# A nanobody against a Bosea DUF4178 protein

The starting design was a 122-residue nanobody (VHH) modelled against a DUF4178 domain-containing protein from an unclassified Bosea.

Target sequence: MSLIDENDPVQSVFAPVLGLPAWSVQKGQGSMLTFEFGNPSLYIREPIETKEAASAKIVAWRRRRTVKPIGEWWLWIYCCNWRCIVRGREAAHSESTSKRIGSAARELDGQRLLSISVDPLKGTSRFAFDLGAVLETWPYEDEDLDEQWWLQHRSSYTFAYRKDGRYSWSAERSGEEVWLPLPSGATGIVA

Starting design: QVQLVESGGGSVQAGGSLRLSCAASGSILRNYTMGWYRQAPGKQRELVAAIDPYFDTIYADFVKGRFTISRDNAKNTVYLQMNSLKPEDTAVYYCKAESSYGFYGSGTEDYWGQGTQVTVSS

A model of the two together, with the target as the first chain:
């Protein structure tokens, strides 16, 4: 359990994740990238009884048990532009094909997260990994104030980074979120 | 306790598009299997599409690639993008959050939204 340090929120939140290998790194829907960190446990979706009208295909899908390993922390990159650079070469970007994005996720899989830095004035981020991967993010140019990425500790909190460089941190998602400014040059670096 | 609010419904001409949203408050959607259901006048409520916490999806046969369910766990919101709409898609559309049951299921109640009307004119 970490207390957020308002003088260094990014370091405070990422400290327990820095140096851990990312695993089960996947392309999600669209151009999303998702990362698991920490000790694995099992997520089990139990069968769901179908009470409403549904085809046999839907009933069968709902009757299936799904078992997936999940980490203690879950990082999601999704409502932003991004590029993944591996050893100096661009492996993919957010507008790449699903196949290329999937390949970039496989490159990131297994690498240890060494650092994250943000520039809240530009809304940008940089995640650096130990086997030569760098993931850079920057805001969409539209008017929406999207959450660009978030780090979740599965049973405790979510830290979210918004397009305008503000952050939110909460122990549970309920009611309205509070968006706070980040200090200039905020960073999480392995000391 | 989960409170679900649908939005994005309305009237469109055949061939048009709508994006339905289902925003949740009070609890985290990421642990629920989310579904969109519809009920046309005189018909039983039927499942249109569902998405589980790890983005596995299923669609009713009548969708035929026209609709896409998605979820944005950071915004605690589930979407239904509906393209190439037909008059037979006219219905009230409901969002539902369902927990699993069994040893590792939540055991919490299922939650329904109040519904949003979609009307497709020819």
């Amino acid at each position: 359990m970490s207390l957020i340090d308002e003088n260094d929120p990014v370091q405070s939140v990422f400290a327990p994740v820095l140096g851990l290998p990312a695993w089960s790194v996947q392309k999600g829907q669209g151009s999303m990238l998702t990362f698991e960190f920490g000790n694995p446990s099992l997520y089990i979706r139990e069968p769901i009884e179908t009470k409403e009208a549904a085809s046999a295909k839907i009933v069968a899908w709902r009757r299936r048990r799904t078992v997936k390993p999940i980490g203690e922390w879950w990082l999601w990159i999704y409502c932003c532009n991004w590029r993944c650079i591996v050893r100096g070469r661009e492996a993919a970007h957010s507008e790449s094909t699903s196949k290329r994005i999937g390949s970039a996720a496989r490159e990131l899989d297994g690498q240890r997260l060494l650092s994250i830095s943000v520039d809240p004035l530009k809304g940008t981020s940089r995640f650096a990994f130990d086997l030569g991967a760098v993931l850079e993010t920057w805001p969409y140019e539209d008017e929406d104030l999207d959450e660009q990425w978030w780090l979740q500790h599965r049973s405790s909190y979510t830290f979210a980074y918004r397009k305008d460089g503000r952050y939110s941190w909460s122990a549970e998602r309920s009611g309205e979120e509070v968006w706070l400014p980040l200090p200039s040059g905020a960073t999480g670096i392995v000391a | 306790q989960v409170q679900l609010v649908e939005s994005g419904g309305g009237s469109v001409q055949a061939g048009g598009s709508l994006r339905l949203s289902c925003a949740a408050s009070g609890s985290i959607l990421r642990n629920y299997t989310m579904g969109w259901y519809r009920q046309a006048p005189g018909k039983q409520r039927e499942l249109v599409a569902a998405i589980d916490p790890y983005f596995d999806t299923i669609y009713a046969d009548f969708v035929k690639g026209r609709f896409t369910i998605s979820r944005d766990n950071a915004k605690n919101t589930v979407y239904l993008q509906m393209n190439s709409l037909k008059p037979e898609d006219t219905a009230v559309y409901y969002c539902k959050a369902e927990s699993s049951y069994g040893f590792y299921g939540s055991g919490t109640e299922d939650y329904w939204g109040q519904g949003t009307q979609v009307t497709v004119s020819s």

Numbering is sequential along each chain and follows no antibody scheme. All structures and binding outcomes here were computed, with no experiments behind them.

The binder's framework and part of CDR2 lay along the target's E52–A53 loop and the helix carrying K57, I58, W61 and R62. Binder Y54 rested against target Y43, K68, I70 and W74, and its neighbour F55 against target Q29, M32 and W76. In CDR3, K96 and E98 formed salt bridges with target E52 and R62, respectively. Each mutant was compared with the template, meaning the best design up to that point.

## 1. I58R

Here's what I58R did to this binder: it lowered predicted affinity. In CDR2, binder I58 had packed against K57, I58 and W61 of the target helix. The mutant could not be placed reliably, but arginine plausibly suited that patch poorly, bringing a charge to nonpolar surface beside a lysine.

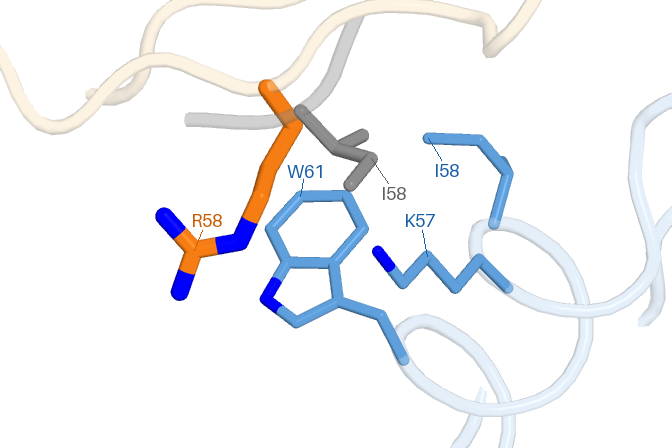
I58R beside target K57, I58 and W61, with the old side chain in gray, the new one in orange and target residues in blue. Only one of the repeated predictions is pictured each time, with dashes for its possible hydrogen bonds; the text counts only contacts that most of the models share.

## 2. I58D

Following I58D, predicted binding to the target was reduced. Aspartate might have paired with target K57, but no dependable pose emerged. Since both charges fared worse, the likely requirement was isoleucine's hydrophobic contact with the helix, and the template kept it.

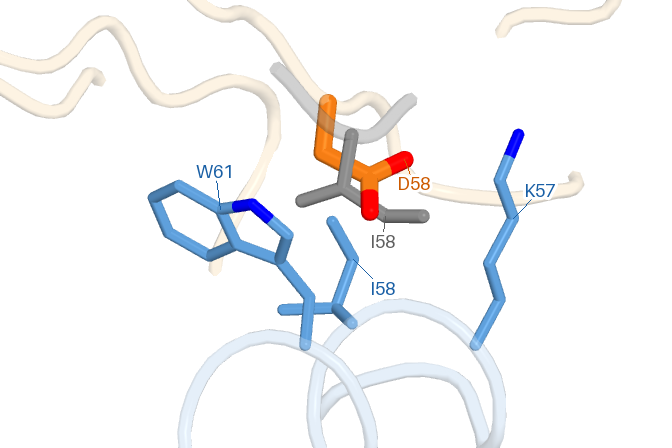
I58D with target K57, I58 and W61.

## 3. D56W

D56W weakened predicted binding to the target. Binder D56, in CDR2, had leaned on target W61, hydrogen-bonded to it and formed a salt bridge with target R64. Tryptophan removed the carboxylate behind those polar contacts and added considerable bulk. Where it would sit remained uncertain.

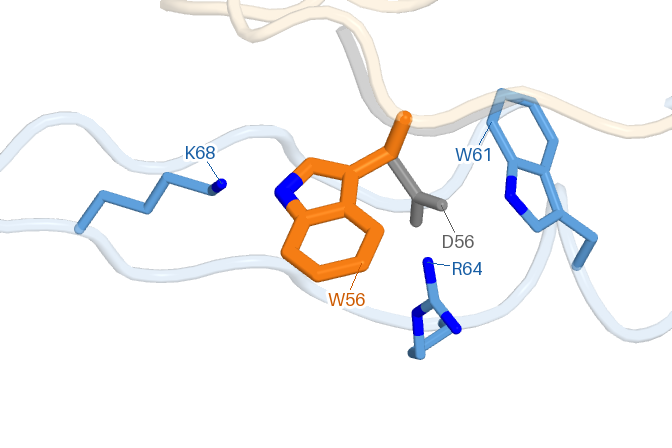
D56W laid onto the earlier design's pose, with target W61, R64 and K68.

## 4. Y104L

Y104L kept this binder's predicted affinity about the same. The CDR3 tyrosine had only grazed target E46, and leucine made no consistent contact, so there was apparently little to lose or gain. The mutation was not carried forward.

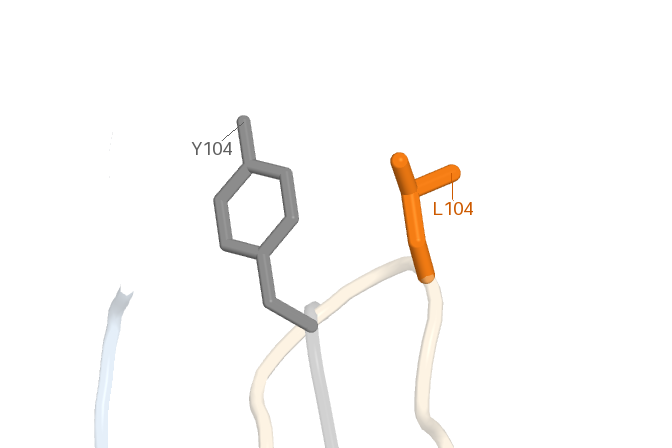
Y104L with the old binder laid onto the new pose and no target residue near enough to draw.

## 5. D56V

Following D56V, modelled binding was reduced. Valine is close to aspartate in size, but its side chain could supply neither the hydrogen bond to target W61 nor the salt bridge to R64. Although the pose was unresolved, this suggested that bulk was not the only problem at this position.

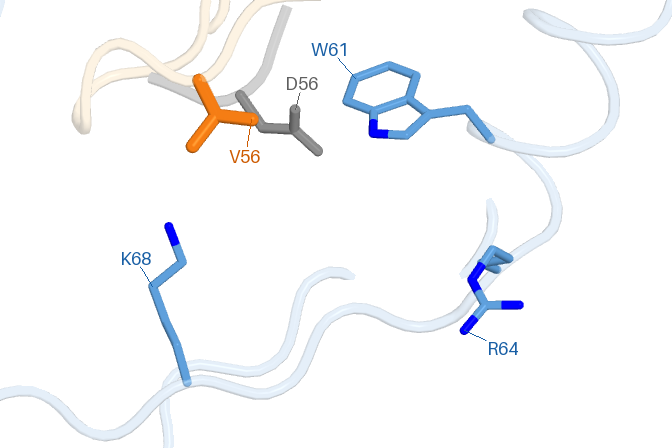
D56V with target W61, R64 and K68.

## 6. D56Y

D56Y weakened computed binding to the target and gave no trustworthy pose. Tyrosine offered a hydroxyl but no charge to pair with target R64. Taken together, the tryptophan, valine and tyrosine mutants pointed to a need for a compact acidic group, and binder D56 stayed.

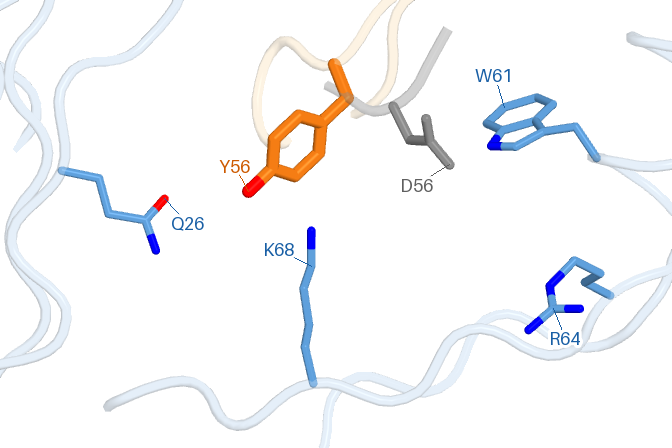
D56Y with target Q26, W61, R64 and K68.

## 7. T33S

The effect of T33S was to lower predicted affinity. Binder T33, in CDR1, had nestled against target I48 and W61. Serine retains the hydroxyl but lacks the methyl group, so lost nonpolar packing was a reasonable explanation, though the mutant's placement was too uncertain to confirm it.

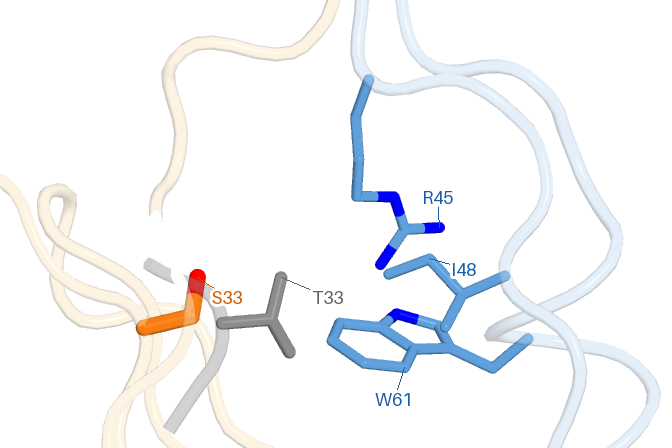
T33S with target R45, I48 and W61.

## 8. P53L

Following P53L, predicted binding was essentially unaltered. The CDR2 proline had contacted target Y43, and leucine reached W74 as well. Binder Y54 gained a hydrogen bond to target W74, while binder D52 lost its packing against target W61. These changes may have offset each other, and the template kept proline.

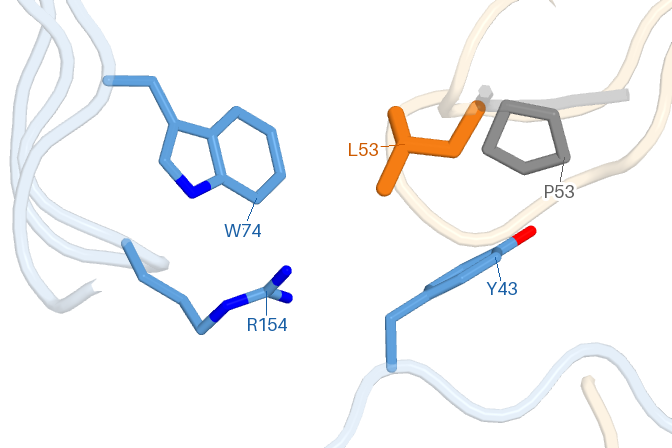
P53L with target Y43, W74 and R154.

## 9. Y101W

Y101W left predicted binding about where it was. In CDR3, tyrosine had scarcely reached target E46, whereas tryptophan lay against Y43. The backbone of binder R71 and D72 also gained hydrogen bonds to target Y78. The contacts did not explain why these additions brought no benefit, and the starting design remained the template.

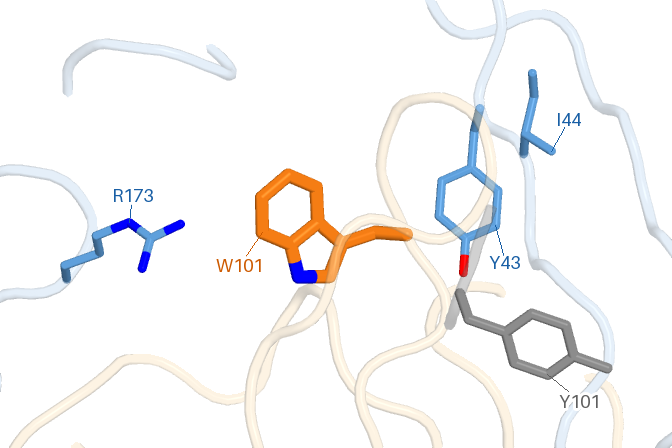
Y101W with target Y43, I44 and R173, the old binder laid onto the new pose.

## 10. Y54F

Here's what Y54F did: it raised predicted affinity. The CDR2 ring still packed against target Y43, K68 and I70, though no longer against W74. Elsewhere, binder K96 came close to target R62, a potentially repulsive pairing, so the contacts offered no clear reason for the gain. Possibly this largely nonpolar patch preferred a ring with no hydroxyl to strip of water. The Y54F mutant became the template.

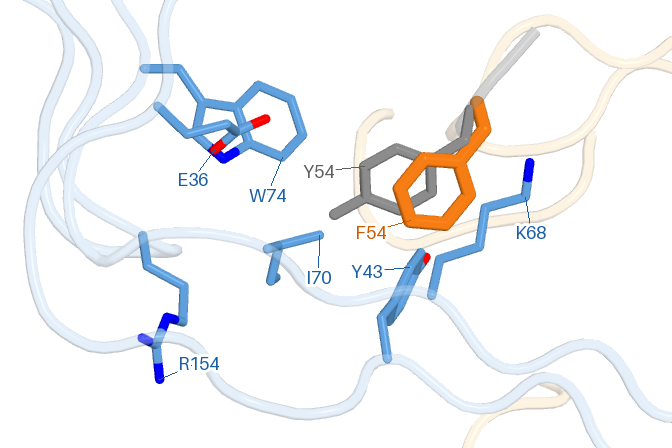
Y54F with target E36, Y43, K68, I70, W74 and R154.

## 11. E98D

Following E98D, modelled binding was much the same. The shorter CDR3 side chain preserved the salt bridge with target R62 and also touched target I48. Either acid seemed able to serve here, and the template retained glutamate.

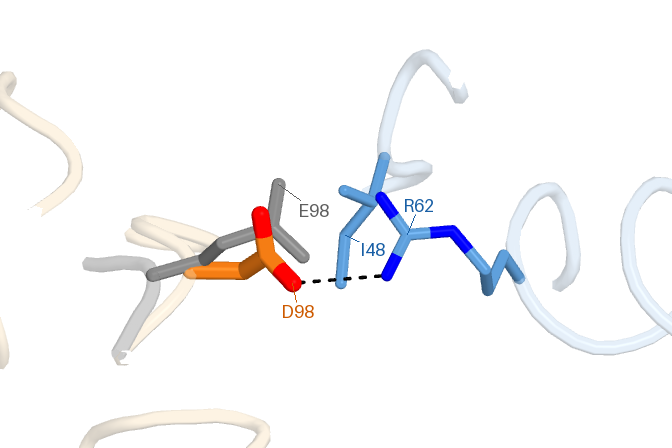
E98D with target I48 and R62.

## 12. Y101W on the Y54F template

Y101W strengthened predicted binding to the target. In this template, binder Y101 already lay against target Y43, I44 and R45, and the larger indole extended that contact to T66 and K68. Binder F103 also gained packing against target S41. In exchange, binder R30 lost its hydrogen bond to target Q152, and binder D52 and P53 lost their packing against target W61 and Y43, respectively.

The same mutation had made little difference before Y54F. A likely reading was that the bigger ring helped once this part of CDR3 was already seated on the target strand. Y54F/Y101W became the template.

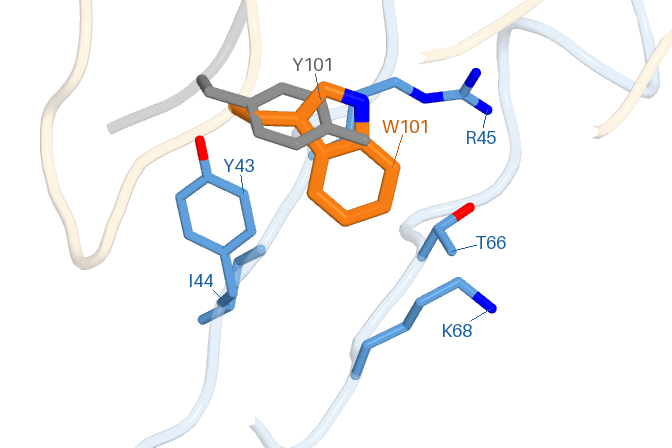
Y101W with target Y43, I44, R45, T66 and K68, the old binder laid onto the new pose.

## 13. R30K

R30K lowered this binder's predicted affinity. The CDR1 arginine had only brushed target Q152, whereas lysine formed a salt bridge with target E172. Binder I69 gained a backbone hydrogen bond to target Q29, and binder Y59 lost one to target K57. The local contacts did not account for the decline, although the distant changes hinted at a shift in the whole pose. Arginine was retained.

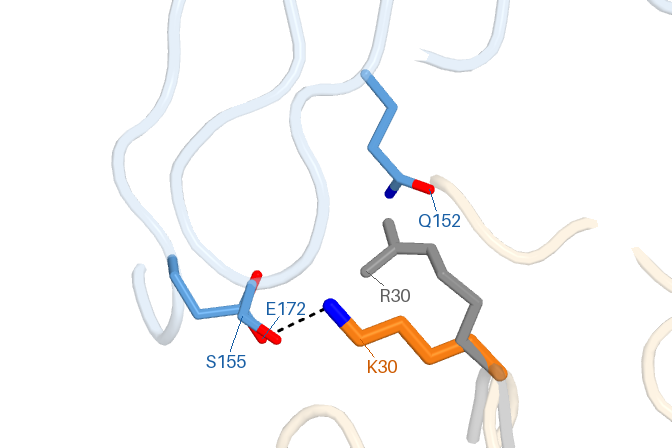
R30K with target Q152, S155 and E172, the old binder laid onto the new pose.

## 14. S99R

Following S99R, predicted binding to the target was enhanced. The CDR3 serine had made no lasting contact, but arginine hydrogen-bonded to target Y43 and formed a salt bridge with E172. In CDR1, S27 and the backbone of I28 gained hydrogen bonds to the backbone of target E172, and I28 also packed against that residue. Binder S100 lost contact with target I48. The long, positive side chain probably helped secure the acidic target loop against the binder, and the mutation was carried forward.

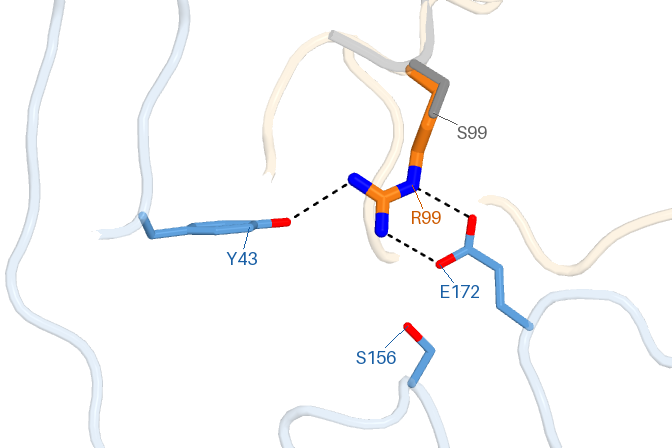
S99R with target Y43, S156 and E172.

## 15. S27G

S27G left computed binding roughly unchanged. Glycine gave up serine's hydrogen bond to the backbone of target E172 and only skimmed E172 and G175. Binder N31 also lost its hydrogen bond to E172. New framework contacts may have compensated: binder N73 gained packing and a backbone hydrogen bond with target Y78, and binder K75 paired with target D144. The template kept serine.

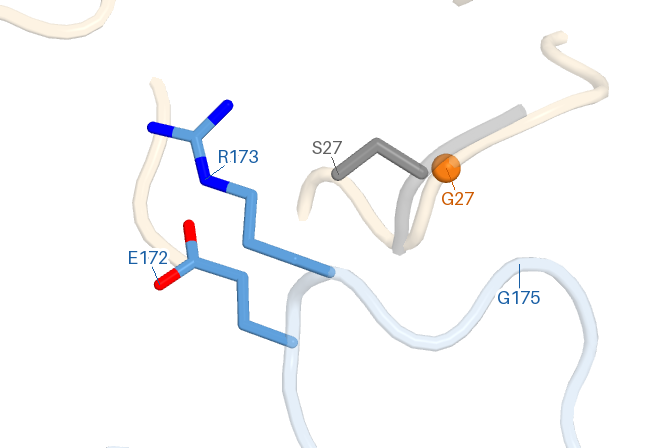
S27G with target E172, R173 and G175.

## The final design

The best design was Y54F/S99R/Y101W. Its predicted binding was far better than that of the starting design, and its interface was modelled with moderate confidence.

Final sequence: QVQLVESGGGSVQAGGSLRLSCAASGSILRNYTMGWYRQAPGKQRELVAAIDPFFDTIYADFVKGRFTISRDNAKNTVYLQMNSLKPEDTAVYYCKAERSWGFYGSGTEDYWGQGTQVTVSS

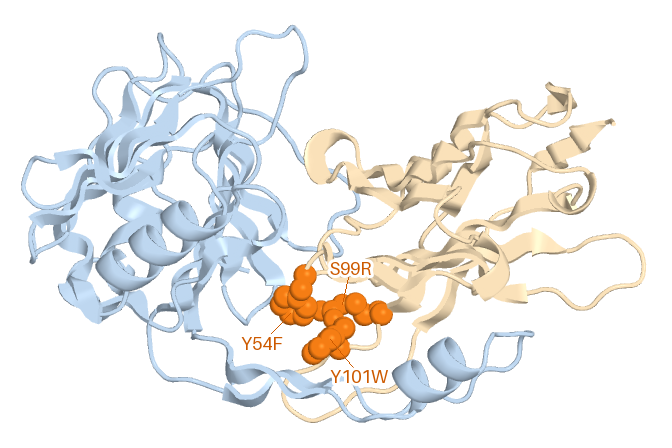
The final complex, with the target in pale blue, the binder in pale orange and the Y54F/S99R/Y101W side chains as orange spheres.

## What this target wants from a binder

The predictions favored aromatic packing around target Y43, with phenylalanine at binder position 54 and, once that was present, tryptophan at 101. They also favored arginine at 99, long enough to reach both target Y43 and E172.

Along the target helix, they favored hydrophobic isoleucine at binder position 58, threonine at 33 against target I48 and W61, and aspartate at 56, which initially engaged target W61 and R64. Either acid at 98 suited target R62. Binder F55, F103 and the framework beside the target's E52–A53 loop also contributed contacts, but were never varied.

The changes to avoid, by these predictions, were a charge at 58, an aromatic or hydrophobic residue at 56, serine at 33 and lysine at 30. Leucine at 53 or 104 and glycine at 27 were tolerated without predicted benefit.